Shaping a minibinder against 6-carboxy-5,6,7,8-tetrahydropterin synthase

The surface this binder covers on its target, the bacterial enzyme 6-carboxy-5,6,7,8-tetrahydropterin synthase, consists of one face of a helix together with neighbouring strands and loops.

Target sequence: MKQYISRRVEIDLGHRVMDERFKCYSIHGHRASVHMTFEFSNQSEIGYCIDFKEIKRVGAQWIDDKFDHGFAANPKDKFVIEACQKTNSKYYLMSLNGKDNYCNPTAENISREIFLALEILFEDYPGLKIHRLRFYETPNCWIDTEVSSILPAERENFLSVRGEEVRQYAKEKGRLEYDIRKVK

Starting binder, 66 residues: GKLSYSGGSSFEDAKAFIKRARENPDEVSEDDVIILVILFFKYQDEFPDEDQEEFRKFLRDLQRRS

Computed backbone of the complex, before any changes:
């Protein structure tokens, strides 16, 4: 029997994309909600998911550090990048600058970015696996990303561009050793 | 653009630039609009709630005028 644990992270995120309603590029910011759902198998002696605090300390913190109060940008979007630099504003360059426009900072692509990052961040956590990333563009509109949502080429490109950075982030955080004596 | 952003990053710098843009909307370039959106988004919670919706509308209208 599979069990799942979820954590929500709320971020203030900006991006520039084509606005299909008006057929023009539009830059805007909004509050987005990111729900991380992990499949887990390891519980403490009294029944807690042993990695619950790690999901916050590593996963939620990575999302906050990279996206909150910042802008996601296509690496080719010099206007947004230069404006962020002029204003001393945080920005995240989408990892794929390639053939399939996965570098545009749409909700769909940002959701896949975060899913891939979480796979790497938790790759050394036995019995813990990112199952779904739900990205709420608005309270009523969300994107779900699962492992089947990721093409092999997309995973390879993400690893090439950002894999070492994400692994280094995980190494610097370290893994919190669970002390079961404190739970009792 | 014509309004020129000084490159400061404080709330007061953002507030002053947004004010200049509202007083001189015809002088706001496309590059200025990008800067205005970024600055408003960065500091939006420091503005009164009623001003936030007004500024969002202003910035939306600026992006659609071209």

The binder's second helix makes most of the contacts, lying against the target helix from Phe79 to Thr87 and reaching target Ile27 and Phe71. Every structure and outcome here is a computed prediction, not a laboratory measurement. Each mutant is made from and compared with the parent, the best design so far. Mutated residues always belong to the binder, and the residues they touch belong to the target.

1. Binder Tyr5 rests on target Thr87, and Phe41 touches Asp12, Leu13, Gly14, Gly29 and Phe71. What is your call on valine in place of Tyr5 and isoleucine in place of Phe41: keep, cut or indifferent? Result: Indifferent; predicted binding is flat, and the parent stays. Val5 loses contact, while Ile41 trades Gly14 and Phe71 for His69 and Gly70. Neither original ring seems essential.

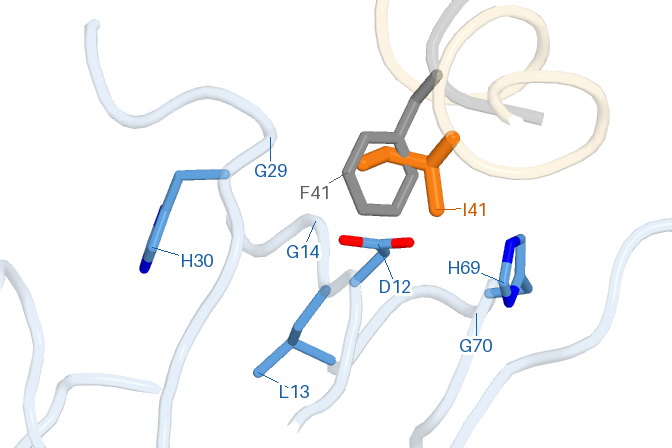
Isoleucine in place of Phe41 near target Asp12, Leu13 and His69, with the old side chain gray, the new one orange and target residues blue. Throughout, dashed lines are the polar contacts of just the one model drawn; some don't hold up in repeat predictions, and the text doesn't count them.

2. Binder Asp31 touches Phe79, Ile34 touches Phe79 and Val80, and Val37 meets Ile27. What happens with leucine in place of both Asp31 and Ile34, and glutamine in place of Val37? Result: Predicted binding increases, and this becomes the parent. Leu31 adds Glu82, Ala83 and Lys86; Leu34 adds Arg16, Tyr25 and Ile27; Gln37 hydrogen-bonds to the backbone of Tyr25 and Ile27. Broader packing and the new bonds probably share the credit.

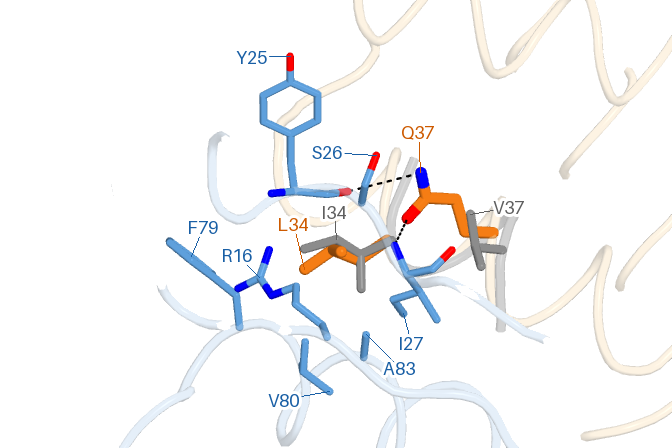
Leucine in place of Ile34 and glutamine in place of Val37, near target Tyr25, Ile27 and Phe79.

3. Binder Leu31 and Leu34 now cover the target helix, and Gln37 bonds to loop backbone. Do glutamate in place of Leu31 and isoleucine in place of both Leu34 and Gln37 give better affinity than the parent has? Result: No, far poorer predicted affinity. Glu31 keeps only Phe79, Ile34 only Phe79 and Val80, and Ile37 cannot make glutamine's hydrogen bonds. This appears to undo the previous gains.

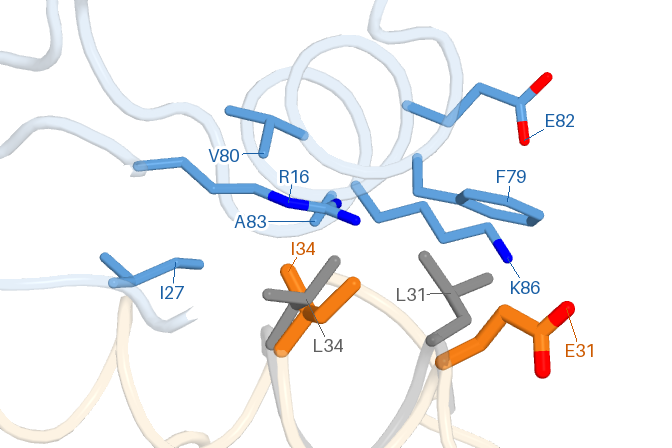
Isoleucine in place of Leu34 and glutamate in place of Leu31, near target Phe79, Val80 and Glu82.

4. Binder Val33 has no stable contact, while Phe41 reaches Asp12 through Gly14, Gly29 and Phe71. Do phenylalanine in place of Val33 and methionine in place of Phe41 weaken or strengthen binding? Result: They strengthen predicted binding, and both carry forward. Phe33 meets Ser26, Met41 settles on Ile27 and Phe71, and binder Glu30 gains a salt bridge to Arg16. Flexible methionine may fit this nonpolar patch better, though neither mutation is tested alone.

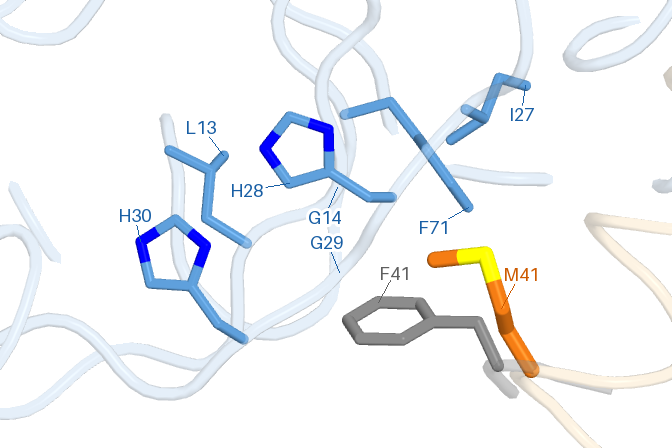
Methionine in place of Phe41, near target Ile27 and Phe71.

5. Binder Met41 sits on that patch, and Lys42 hydrogen-bonds to the Thr87 backbone. Would histidine in place of Met41 and threonine in place of Lys42 push affinity up or down? Result: Far down, in the prediction. No reliable bound arrangement emerges. Histidine may be too polar for the patch, or threonine too short to reach the backbone.

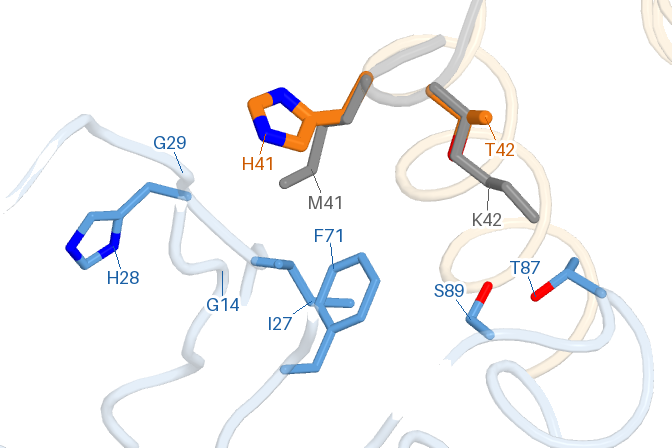
Histidine in place of Met41 and threonine in place of Lys42, overlaid on the parent's pose near target Phe71 and Thr87.

6. Binder Leu31 lies along the target helix, Leu39 and Lys42 contact Thr87, and Ser66 grazes Lys23 and Cys24. Keep, cut or indifferent: lysine in place of Leu31, phenylalanine in place of Leu39, arginine in place of Lys42 and aspartate in place of Ser66? Result: Cut; predicted binding worsens greatly. Lys31 forms a salt bridge with Glu82 but leaves Ala83 and Lys86. Phe39 and Arg42 retain Thr87, Arg42 adds Ser89, and Asp66 meets Cys24. Lost packing at position 31 is one plausible cause.

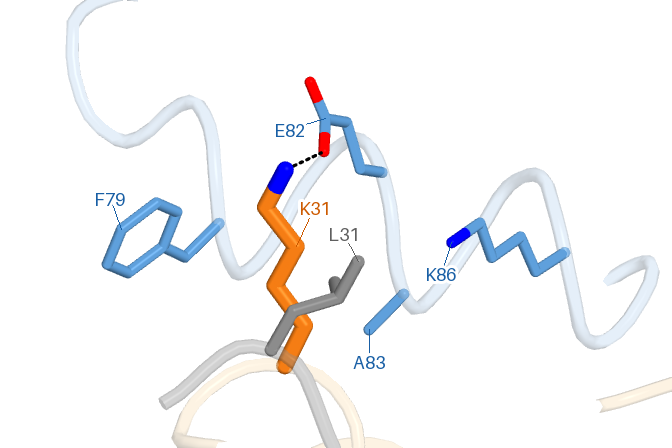
Lysine in place of Leu31, near target Phe79 and Glu82.

7. Binder Tyr5 and Leu31 touch the target helix, Phe33 touches Ser26, and Gln37 bonds to the Ile27 backbone. Is affinity better with phenylalanine in place of both Tyr5 and Gln37, glutamate in place of Leu31 and leucine in place of Phe33? Result: No, predicted affinity is poorer. Phe5 keeps Thr87, Leu33 shifts to Cys24, and Phe37 swaps the hydrogen bond for packing. Glu31 retains only a salt bridge to Lys86, while binder Glu30 loses Arg16. The new contacts apparently cannot repay the losses.

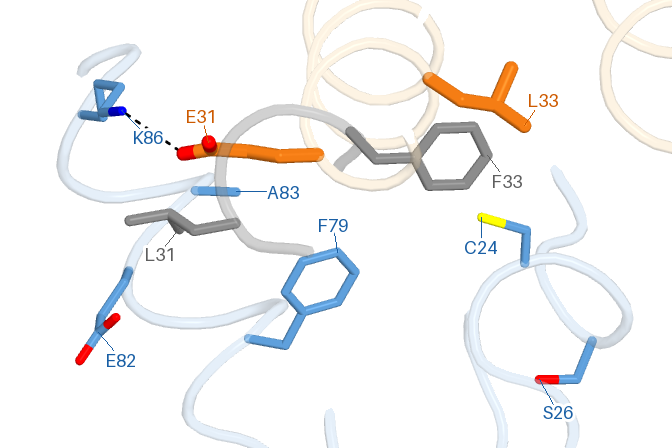
Glutamate in place of Leu31 and leucine in place of Phe33, near target Cys24, Ser26 and Lys86.

8. Binder Ile35 touches Ala83 and Lys86, and Gln37 lies against Ser26 and Ile27. Do valine in place of Ile35 and arginine in place of Gln37 weaken or strengthen binding? Result: They weaken modelled binding. The shorter Val35 misses Lys86, and Arg37 keeps the backbone bond without the surrounding packing. A looser fit at either site could be responsible.

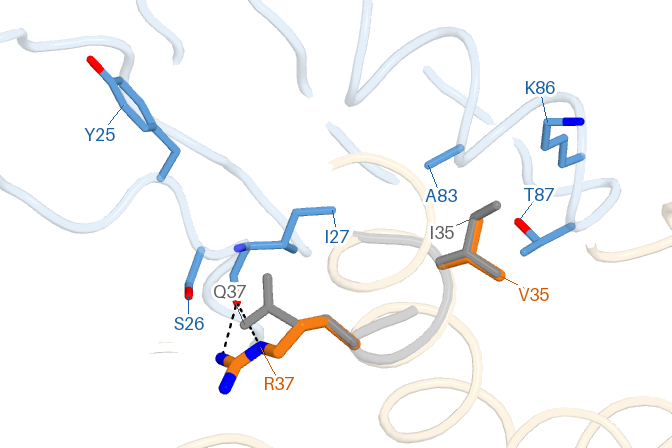
Arginine in place of Gln37 and valine in place of Ile35, near target Ile27, Ala83 and Lys86.

9. Binder Lys42 hydrogen-bonds to the Thr87 backbone, and Gln63 to Ser26. Which way do glutamate in place of Lys42 and threonine in place of Gln63 move affinity? Result: Down, as computed. Both bonds give way to glancing contact, probably because glutamate cannot donate a hydrogen bond to a backbone carbonyl and threonine has less reach.

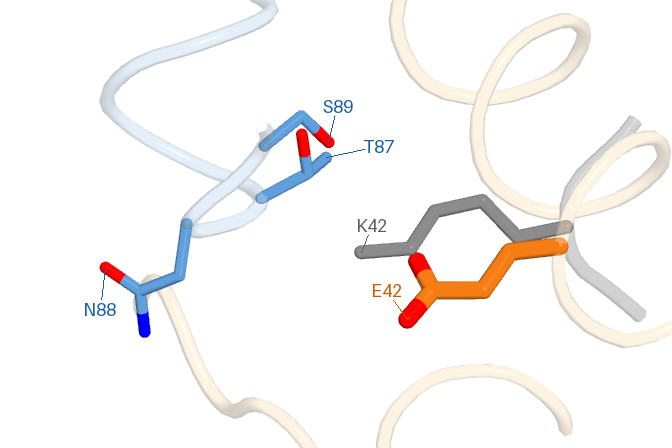
Glutamate in place of Lys42, near target Thr87 and Ser89.

10. Binder Leu34 spans Arg16, Ile27, Phe79 and Val80, Ile35 covers Ala83 and Lys86, and Gln37 bonds to Ile27. What happens with isoleucine in place of Leu34, aspartate in place of Ile35 and alanine in place of Gln37? Result: Predicted binding decreases sharply. The binder's placement becomes uncertain, so contacts offer no explanation. A charge against Ala83 and the missing glutamine amide are both suspects.

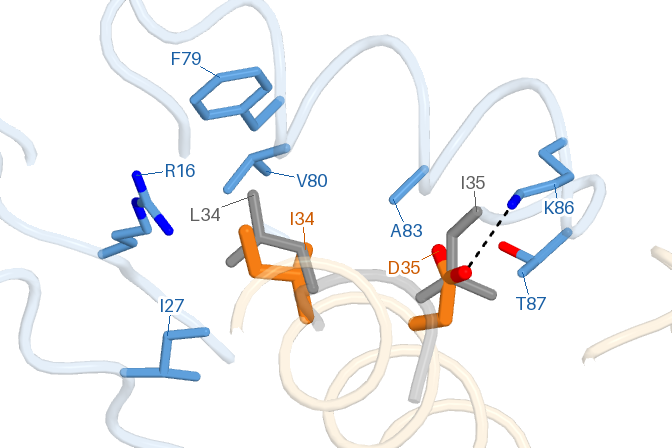
Isoleucine in place of Leu34 and aspartate in place of Ile35, near target Phe79 and Ala83.

11. Binder Leu31 touches Phe79, Glu82, Ala83 and Lys86, whereas Lys57 has no lasting partner. Do valine in place of Leu31 and aspartate in place of Lys57 improve affinity? Result: No, predicted affinity is about equal, and the parent stays. Val31 keeps Phe79 and Glu82, and Asp57 stays off the interface. A smaller nonpolar residue seems adequate at 31, so lysine and glutamate may have suffered more from their charge than from lost reach.

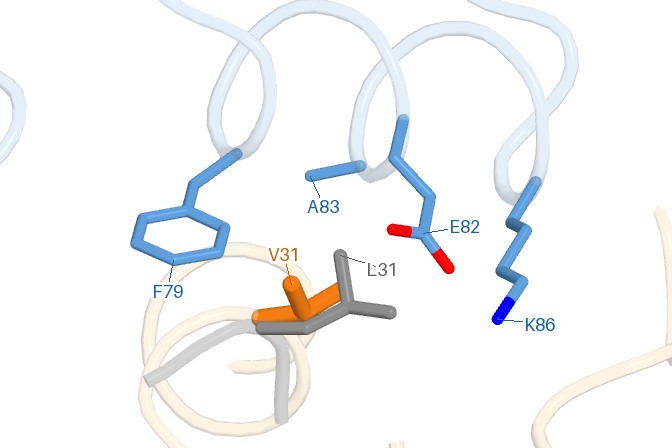
Valine in place of Leu31, near target Phe79 and Glu82.

12. Binder Ile35 and Leu39 rest on the target helix, while Gln37 bonds to Ile27 and Gln63 to Ser26. What is your call on methionine in place of Ile35, asparagine in place of Gln37, lysine in place of Leu39 and proline in place of Gln63? Result: Cut; predicted binding is far worse. No dependable pose remains to inspect. Proline could disrupt the binder's third helix, and asparagine may fall short of the target loop.

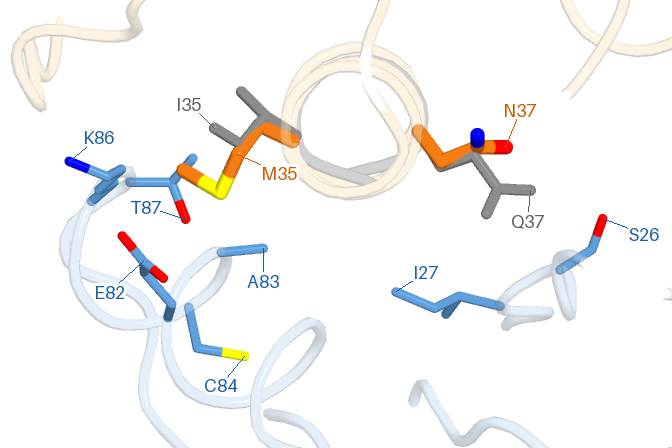
Asparagine in place of Gln37 and methionine in place of Ile35, overlaid on the parent's pose near target Ile27 and Ala83.

13. Binder Ile35 covers Ala83 and Lys86, and Ser66 only brushes Lys23 and Cys24. What happens with aspartate in place of Ile35 and asparagine in place of Ser66? Result: Predicted binding drops steeply. Again the binder cannot be placed with confidence. Asp35, shared with mutant 10, is the likelier cause, since burying a carboxylate against alanine strips away its water without supplying a partner.

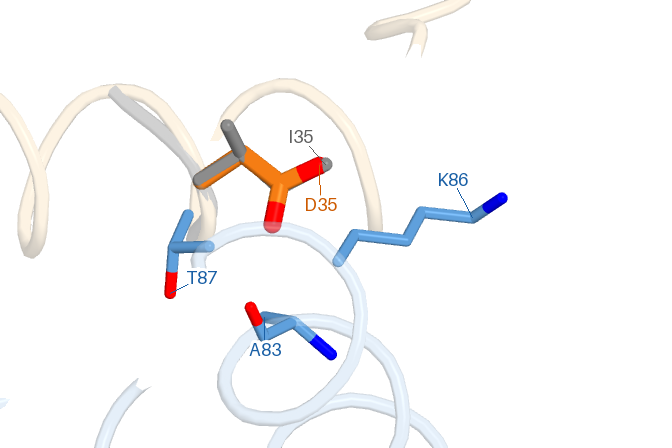
Aspartate in place of Ile35, overlaid on the parent's pose near target Ala83 and Lys86.

14. Binder Asp13 and Lys19 lack stable contacts, Gln63 bonds to Ser26, and Ser66 skims the target. Is affinity better with serine in place of Asp13, glutamate in place of both Lys19 and Gln63, and glutamine in place of Ser66? Result: Yes, predicted affinity is better, and this becomes the parent. Glu63 keeps the Ser26 bond, and the other three make no lasting contact. The contacts do not explain the gain.

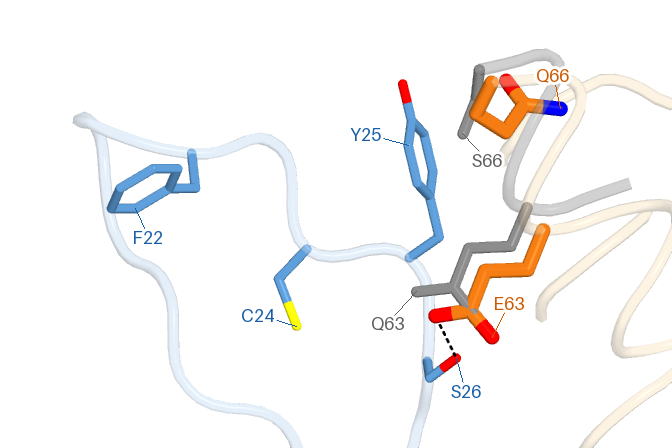
Glutamate in place of Gln63 and glutamine in place of Ser66, near target Cys24 and Ser26.

15. Binder Ser6 has no regular partner, while Leu31 still covers Phe79, Glu82, Ala83 and Lys86. Do aspartate in place of Ser6 and glutamate in place of Leu31 weaken or strengthen binding? Result: They greatly weaken predicted binding. Asp6 stays off the interface. Glu31 pairs with Lys86 but loses leucine's packing and sits near the negative Glu82, costs that probably outweigh the salt bridge.

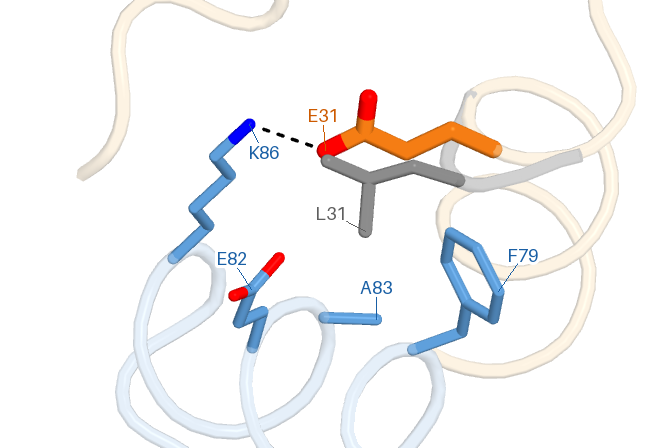
Glutamate in place of Leu31, near target Glu82 and Lys86.

16. Binder Gln37 bonds to Ser26 and Ile27, and Ile38 touches Ile27, Phe71, Ala83, Cys84 and Thr87. Would tryptophan in place of Gln37 and leucine in place of Ile38 push affinity up or down? Result: Neither direction, the prediction suggests, so the parent stays. Trp37 spreads over Gly14, Ile27, His28, Gly29 and Phe71, while Leu38 loses Ile27 and Thr87. The large ring may offset the lost bonds and packing.

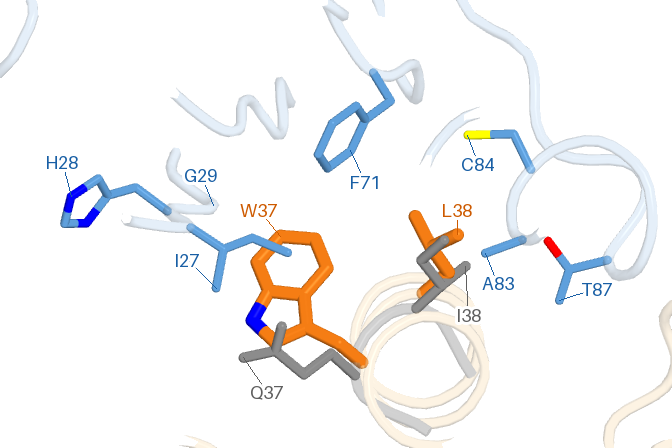
Leucine in place of Ile38 and tryptophan in place of Gln37, near target Ile27, Phe71 and Cys84.

The best design is mutant 14, which also carries the mutations of mutants 2 and 4. It has a confidently modelled interface and is predicted to bind far better than the starting binder.

Final sequence: GKLSYSGGSSFESAKAFIERARENPDEVSELDFLILQILFMKYQDEFPDEDQEEFRKFLRDLERRQ

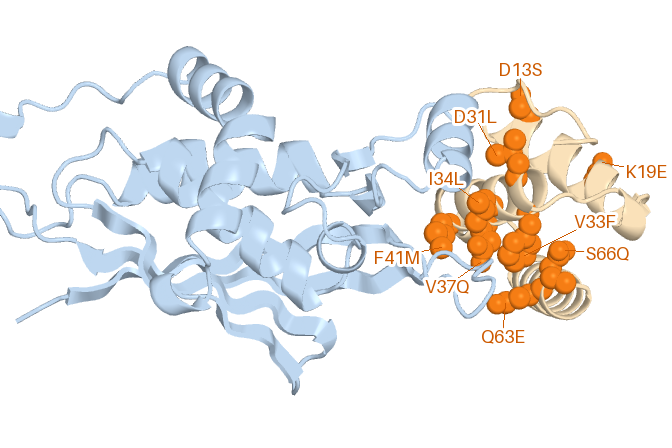
The final complex, with the target pale blue, the binder pale orange and side chains that differ from the start as orange spheres.

The predictions favor a nonpolar face on the binder's second helix. Leu31, Leu34, Ile35 and Ile38 cover the target helix, and Leu34, Ile38 and Met41 gather around target Ile27. Valine also appears tolerated at 31. Around this core they favor polar side chains with enough reach: binder Glu30 for target Arg16, Gln37 for Ser26 and the Ile27 backbone, Lys42 for Ser89 and the Thr87 backbone, and Glu63 for Ser26. Tryptophan at 37, paired with Leu38, does about as well.

The clearest things to avoid are charge at binder position 31, even when it offers a salt bridge, and aspartate at 35. Short side chains at 37 and loss of the backbone bond from 42 also accompany poorer predicted binding. Because every mutant combines mutations, these preferences remain inferences.